Client: The target is a DUF4440 domain-containing protein from Cyanobacteriota. Its site combines strands, loops and helices, with many aromatic and aliphatic side chains.

The target sequence is: MNSEIEAQIRECEARLYAAMSASEVSELDALIADDLLFAGPTGELATKAMDLDLHRTGGTQFHEFVPKELEIQVWSENFVLASARIFLSGIYLGNAFAGDYRYMRVWRKGKSGWQIAGGSVTAIV

The starting 84-residue minibinder is: MSEELRRLAEEKKRSFRRLLEEFIRKNGERLRKVYNISAERLRELAEAFKRRIIRALEEGNEKLLGMNDEDLQKLIAAEFLFFV

The two are predicted to dock like this:
Amino acid sequence: MNSEIEAQIRECEARLYAAMSASEVSELDALIADDLLFAGPTGELATKAMDLDLHRTGGTQFHEFVPKELEIQVWSENFVLASARIFLSGIYLGNAFAGDYRYMRVWRKGKSGWQIAGGSVTAIV
Amino acid sequence: MSEELRRLAEEKKRSFRRLLEEFIRKNGERLRKVYNISAERLRELAEAFKRRIIRALEEGNEKLLGMNDEDLQKLIAAEFLFFV
């Protein structure tokens, strides 16, 4: 049970990384819950619509996307916590960026599969 | 900290302040819309970030002291990003 769920979440994280890297909005739409609560590095909350709009308009473009760590805790059949460490570089709102980030993501299982329902990202150093 | 490192720290503090002001001036309106926040809130976030980086430079943080202007620009942009 937990190993099967863990494997599903590792696959979801891989799908997410590919979708983010390619700005695949339809896939991101499938992987992110409509009621998402997500805090950026400043502590400000973001919505699913804001994230998708950045991808759709080219406001976010990744050049390097290097996963480094992925830790998974299965809380139940329907809730999983993931901690991912990823080095990212690219363009954000026309500005070059590069940073090492810690994501905390809550995956929630719905009718259509697993979706990110909550989380935060912290810049490391 | 050596006198040479103190001089470098002062140089990096000046560069960082200038680059942060420039970033906020150029991107502030769009950032406010992305985060749905006031101009006052954006200034508060920028000041908090500035204090943290200035303190780290004063403490001799080697990673920051080794950054050129392009590195500092990337660091500044990284602070204000979000992606899910």

Consultant: The structures and outcomes here are computed predictions, plausible but unconfirmed by measurement. Each design makes replacements in the incumbent, the best binder so far.

Client: Binder L81, in the C-terminal tail, rests against target Y92 and F97. Any binding penalty from L81→M?

Consultant: None; it's a large predicted bonus, and M81 is carried forward. It meets the same rings, while binder E79 gains target P41. Flexible, unbranched methionine may fit these aromatics better.

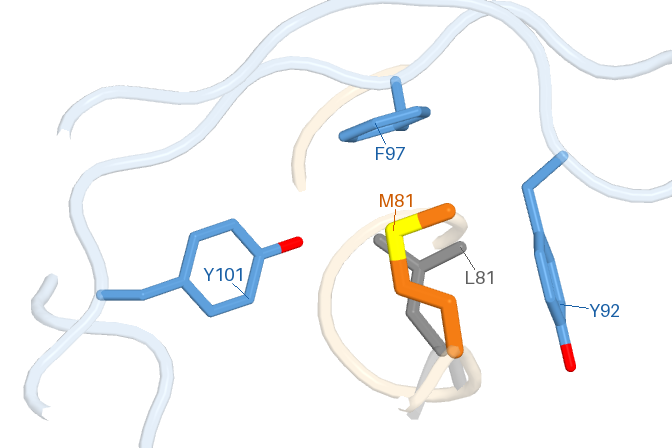
L81→M beside target Y92, F97 and Y101, with the old side chain gray, the new one orange and target residues blue. Throughout, dashed lines are the polar contacts of just the one model drawn; only those that persist from model to model count as bonds in the text.

Client: Binder R32, in helix 1, has no steady target contact. How does R32→Q compare with the incumbent?

Consultant: It probably matches it, so R32 stays. Glutamine finds no partner either, which likely explains the tie.

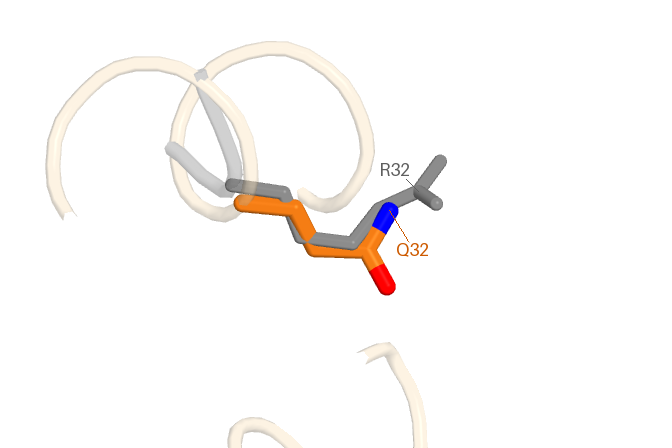
R32→Q, with no target residue near enough to draw.

Client: Binder L31 in helix 1 touches target L93, and K63 in helix 3 touches target V125. Is the binder improved by L31→V + K63→F?

Consultant: It appears not; predicted binding worsens greatly. No reliable bound arrangement emerges, so contacts cannot explain the loss or assign blame.

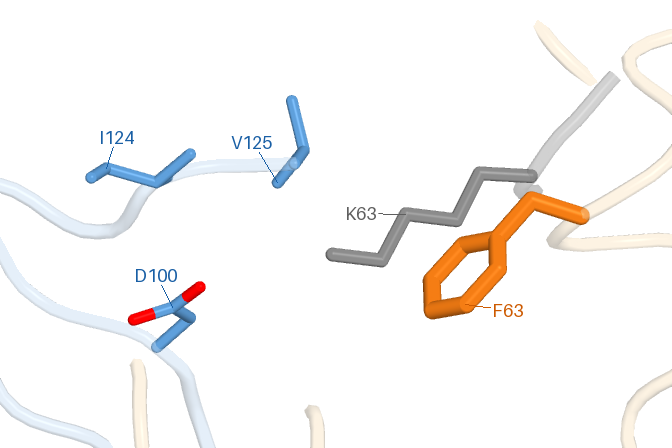
K63→F near target D100, I124 and V125.

Client: Binder R30 in helix 1 lies against target L93 and hydrogen-bonds to its backbone; L64 in helix 3 meets target V125. Does R30→V + L64→W represent an improvement?

Consultant: No, a large predicted regression. Valine still touches L93 but loses the hydrogen bond, and tryptophan only grazes V125. Either change could be responsible.

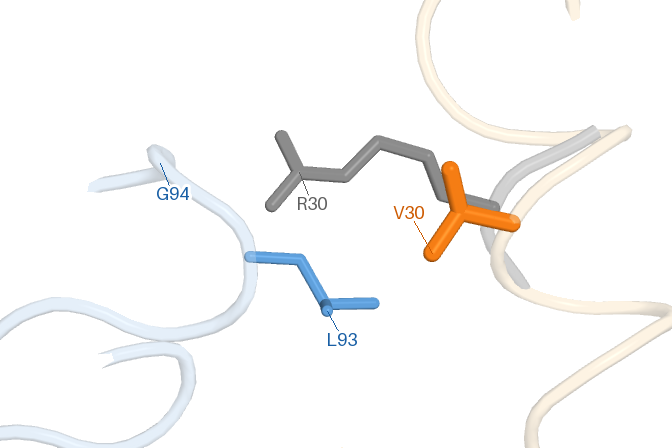
R30→V near target L93 and G94.

Client: Binder K74 in helix 4 lies along target A96, F97 and A98; tail residue F82 meets target A46, M50, D51 and L54. Any penalty from K74→M + F82→W?

Consultant: Yes, a large computed penalty. Methionine loses A98, while tryptophan trades L54 for target F38 and G40. The bigger ring may crowd the tail, though its effect isn't isolated.

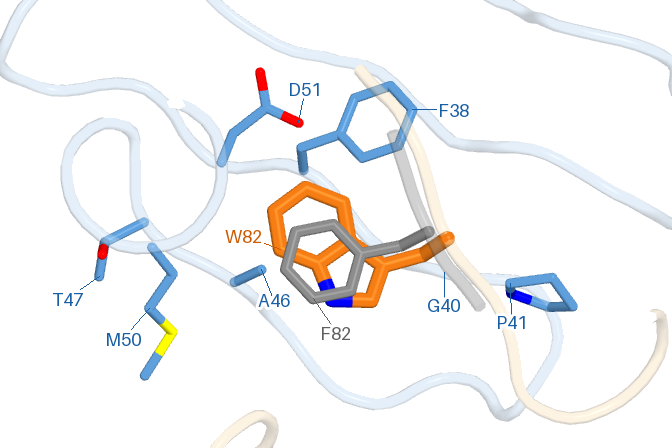
F82→W among target F38, G40, A46, M50 and D51.

Client: Binder R30 bonds to target L93, and F80 in helix 4 touches target T42. Evaluate R30→K + F80→P against the incumbent.

Consultant: It probably underperforms by a wide margin. Lysine keeps the bond, but proline only brushes target P41, T42 and Y92, and binder F83 loses target F97. Proline, lacking both the aromatic ring and a backbone NH, is the likelier culprit.

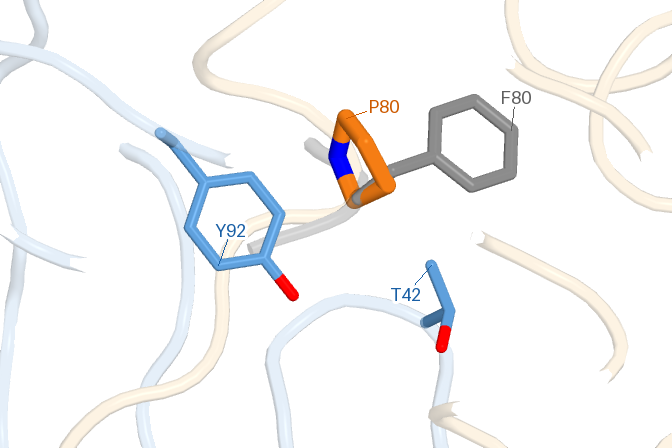
F80→P beside target T42 and Y92.

Client: Binder Y35 in helix 1 touches target E44. Tail residue F83 sits among target M20, F62, L88, F97 and Y101, its backbone bonded to target Y103. Is the binder improved by Y35→L + F83→A?

Consultant: It appears so; predicted binding improves, and both are kept. Alanine retains F62 and the Y103 bond, leucine skims target M50 and Y92, and binder M81 gains target F62. A smaller residue may let the tail settle, although this pair cannot apportion credit.

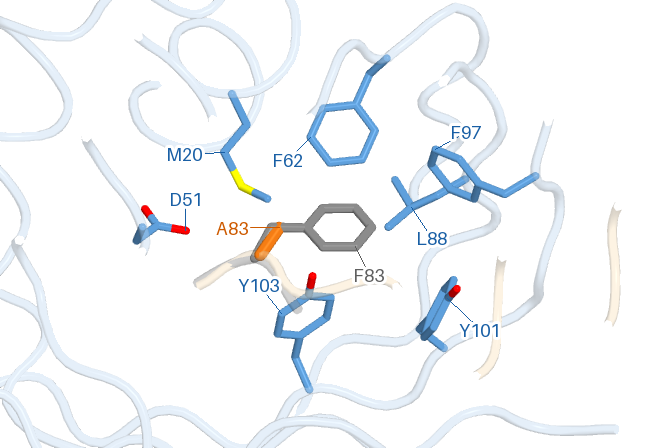
F83→A among target M20, F62, L88, F97, Y101 and Y103.

Client: Binder A83 now touches target F62 and bonds to target Y103. Does A83→V represent an improvement?

Consultant: No, a predicted regression. Valine keeps both and adds target M20, but binder M81 loses target F62. Extra bulk here may displace the neighboring tail, so an added contact need not help.

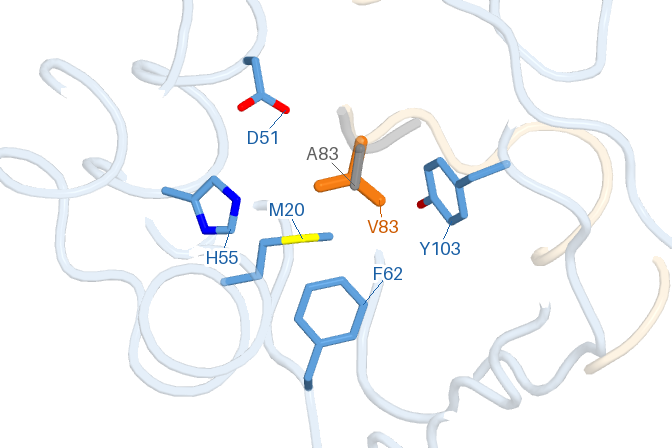
A83→V near target M20, F62 and Y103.

Client: Binder L31 touches target Y92 and L93; binder F82 meets target F38, G40, A46, D51 and L54. Any penalty from L31→I + F82→I?

Consultant: None; it's a predicted bonus, and both join the incumbent. Binder I31 only grazes L93, and I82 keeps just G40 and A46. However, binder R30 regains its bond to target L93, while binder V34 and L35 gain target M50 and E44, respectively. The pair may seat helix 1 better.

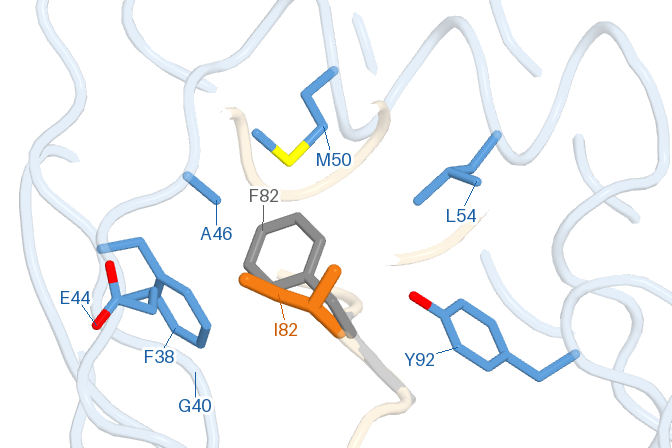
F82→I near target F38, G40, A46 and L54.

Client: Binder R41 in helix 2 forms a salt bridge with target E44; L75 in helix 4 skims target A98 and V125. How does R41→K + L75→A compare?

Consultant: It probably matches the incumbent, which stays. Lysine preserves the charge and the bridge, and alanine still brushes A98, so little seems to be lost.

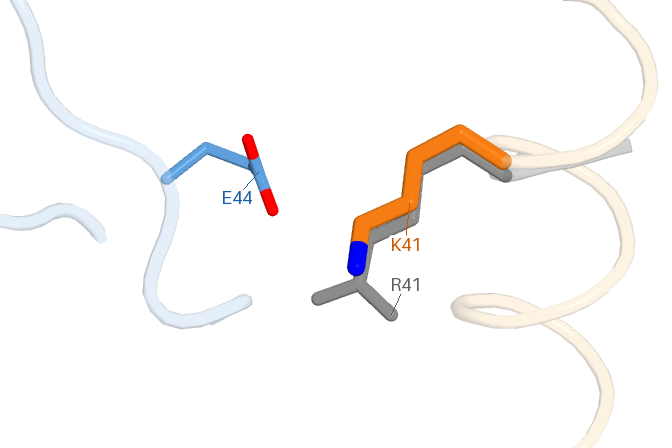
R41→K beside target E44.

Client: Binder loop residue I37 touches target E44. A78 in helix 4 meets target F97, its backbone bonded to target Y101. Is the binder improved by I37→Y + A78→S?

Consultant: It appears not; modelled binding worsens. Those contacts persist and tyrosine adds a hydrogen bond to target T42, but binder V34 and L35 lose target M50 and E44. Tyrosine may nudge helix 1 away, or serine's hydroxyl may suit its aromatic surroundings poorly.

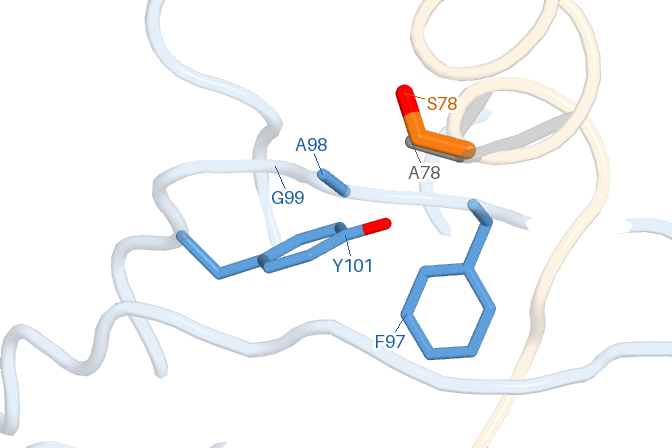
A78→S near target F97, A98, G99 and Y101.

Client: Binder L35 touches target E44. The terminal V84 nestles among target I32, L36, F38, D51 and I116, with backbone bonds to target D51 and R105. Does L35→N + V84→Y represent an improvement?

Consultant: No, a large predicted regression. Tyrosine bonds to the backbone of target A46 and T47 but gives up I116 and the D51 bond, suggesting it is too big for valine's pocket. Asparagine loses E44 and may share the blame.

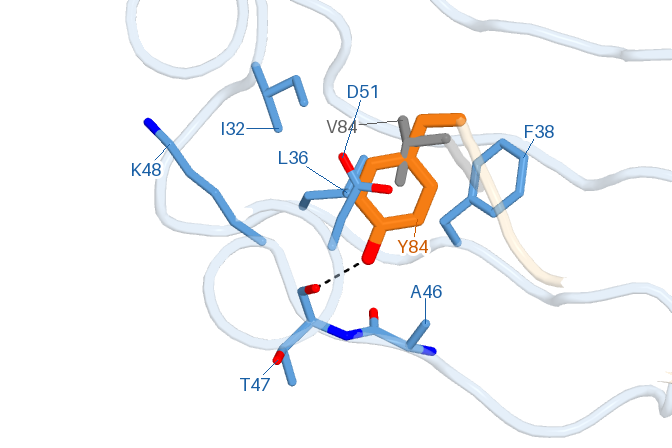
V84→Y among target I32, L36, F38, A46, T47 and D51.

Client: Binder Q73 in helix 4 grazes target A96, and binder I82 touches target G40 and A46. Any penalty from Q73→E + I82→V?

Consultant: None predicted, and no bonus either, so the incumbent stands. Glutamate remains peripheral, while valine lightly touches target residues including A46, M50 and L54. Either branched side chain seems acceptable at position 82.

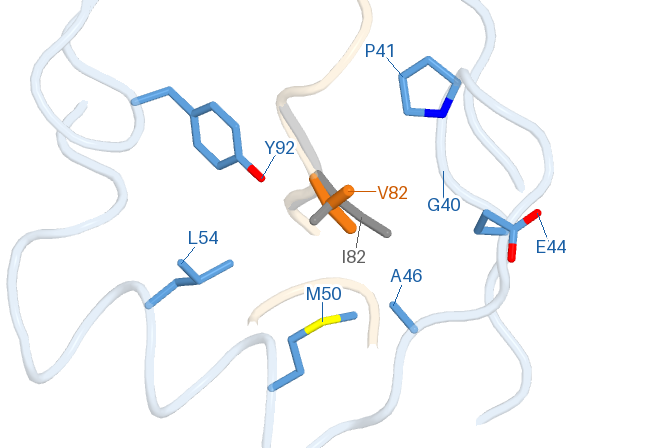
I82→V near target G40, A46, M50 and L54.

Client: Binder I31 skims target L93, and binder A83 touches target F62 and bonds to target Y103. Evaluate I31→W + A83→F.

Consultant: It probably falls far below the incumbent. Tryptophan meets target Y92, L93 and N95, and phenylalanine reaches target L88 and F97. Yet binder K74 loses its backbone bond with target A98, and binder L35 and L64 lose their contacts. One or both rings may pry the wider interface apart.

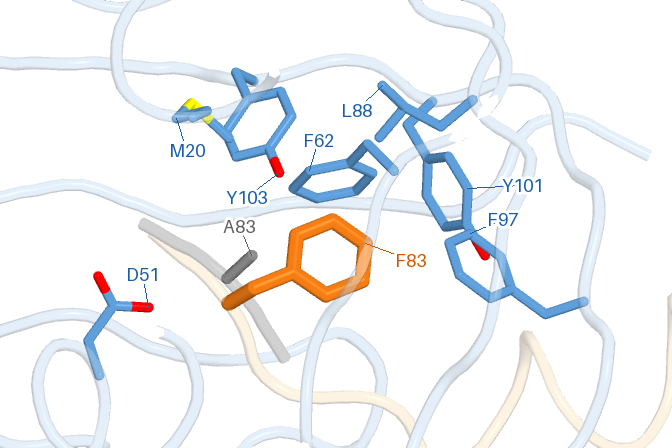
A83→F among target F62, L88, F97 and Y103.

Client: Binder R30 bonds to target L93, and binder M81 lies against target Y92, F97 and Y101. Is the binder improved by R30→I + M81→W?

Consultant: It appears not; expected binding drops sharply. Tryptophan adds target F62, L88 and V121, but the L93 bond disappears, as do those from binder N27 to target N95 and binder K74 to target A98. Extra hydrophobic contact apparently cannot make up for them.

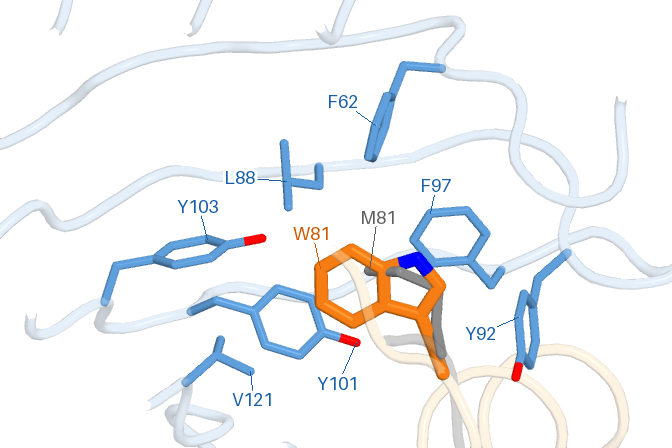
M81→W among target F62, L88, Y92, F97, Y101 and V121.

Client: Binder L45 in helix 2 touches target T42 and E44. Binder F80 also meets T42, its backbone bonded to target Y92. Does L45→F + F80→W represent an improvement?

Consultant: No, a computed regression. Tryptophan keeps both interactions, but binder F45 and L35 lose target E44, and binder V34 loses target M50. The added bulk may shift the helices.

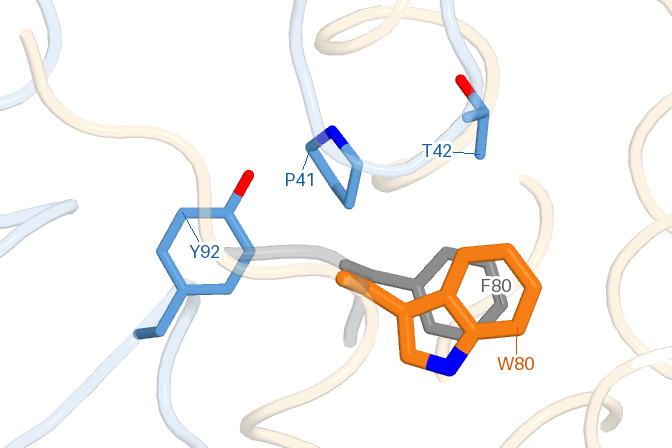
F80→W beside target P41, T42 and Y92.

Client: With binder R30 bonded to target L93, and M81 against target Y92, F97 and Y101, is there any penalty from R30→E + M81→A?

Consultant: Yes, a predicted penalty. Glutamate touches L93 but cannot donate the hydrogen bond, and alanine reaches only Y92. Both losses plausibly contribute.

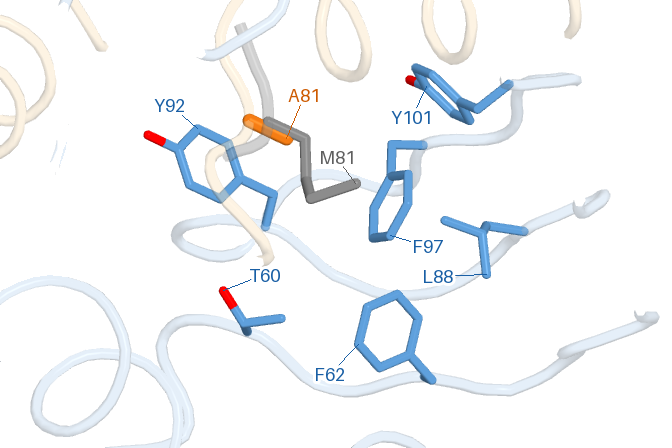
M81→A near target Y92, F97 and Y101.

Client: Which design is best overall?

Consultant: The one carrying L31→I + Y35→L + L81→M + F82→I + F83→A. It is predicted to bind far better than the start, with a confidently modelled interface.

Its sequence is: MSEELRRLAEEKKRSFRRLLEEFIRKNGERIRKVLNISAERLRELAEAFKRRIIRALEEGNEKLLGMNDEDLQKLIAAEFMIAV

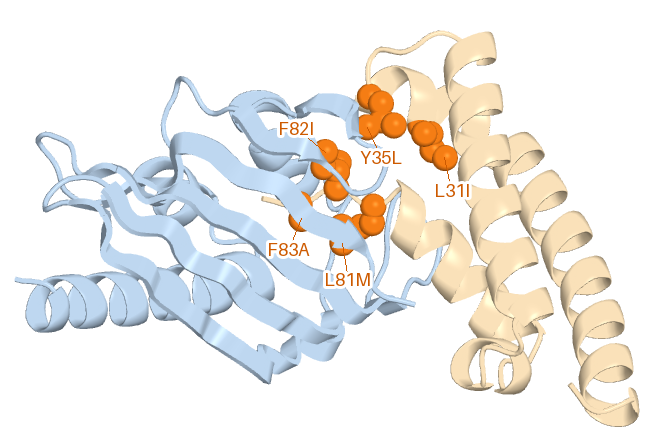
The final complex, with the target pale blue, the binder pale orange and side chains differing from the start as orange spheres.

Client: What does this target want from a binder?

Consultant: The predictions favor a hydrophobic tail of modest bulk: methionine at 81 against target Y92, F97 and Y101, isoleucine or valine at 82, alanine at 83 beside target F62, and valine at 84 in the pocket of target I32, L36, F38 and I116. Only the preferences at 81 and 83 have support from single replacements.

They also favor keeping hydrogen bonds from the binder's backbone to target D51, Y92, A98, Y101, Y103 and R105. Around these, the binder appears to want a long donor at 30 for target L93, a positive charge at 41 for target E44, and aliphatic residues at 34, 35, 37 and 45. The predictions argue against enlarging position 83 and, on paired evidence, against proline at 80 or bulky aromatics at 31, 81, 82 and 84, whose new contacts tend to come with losses elsewhere.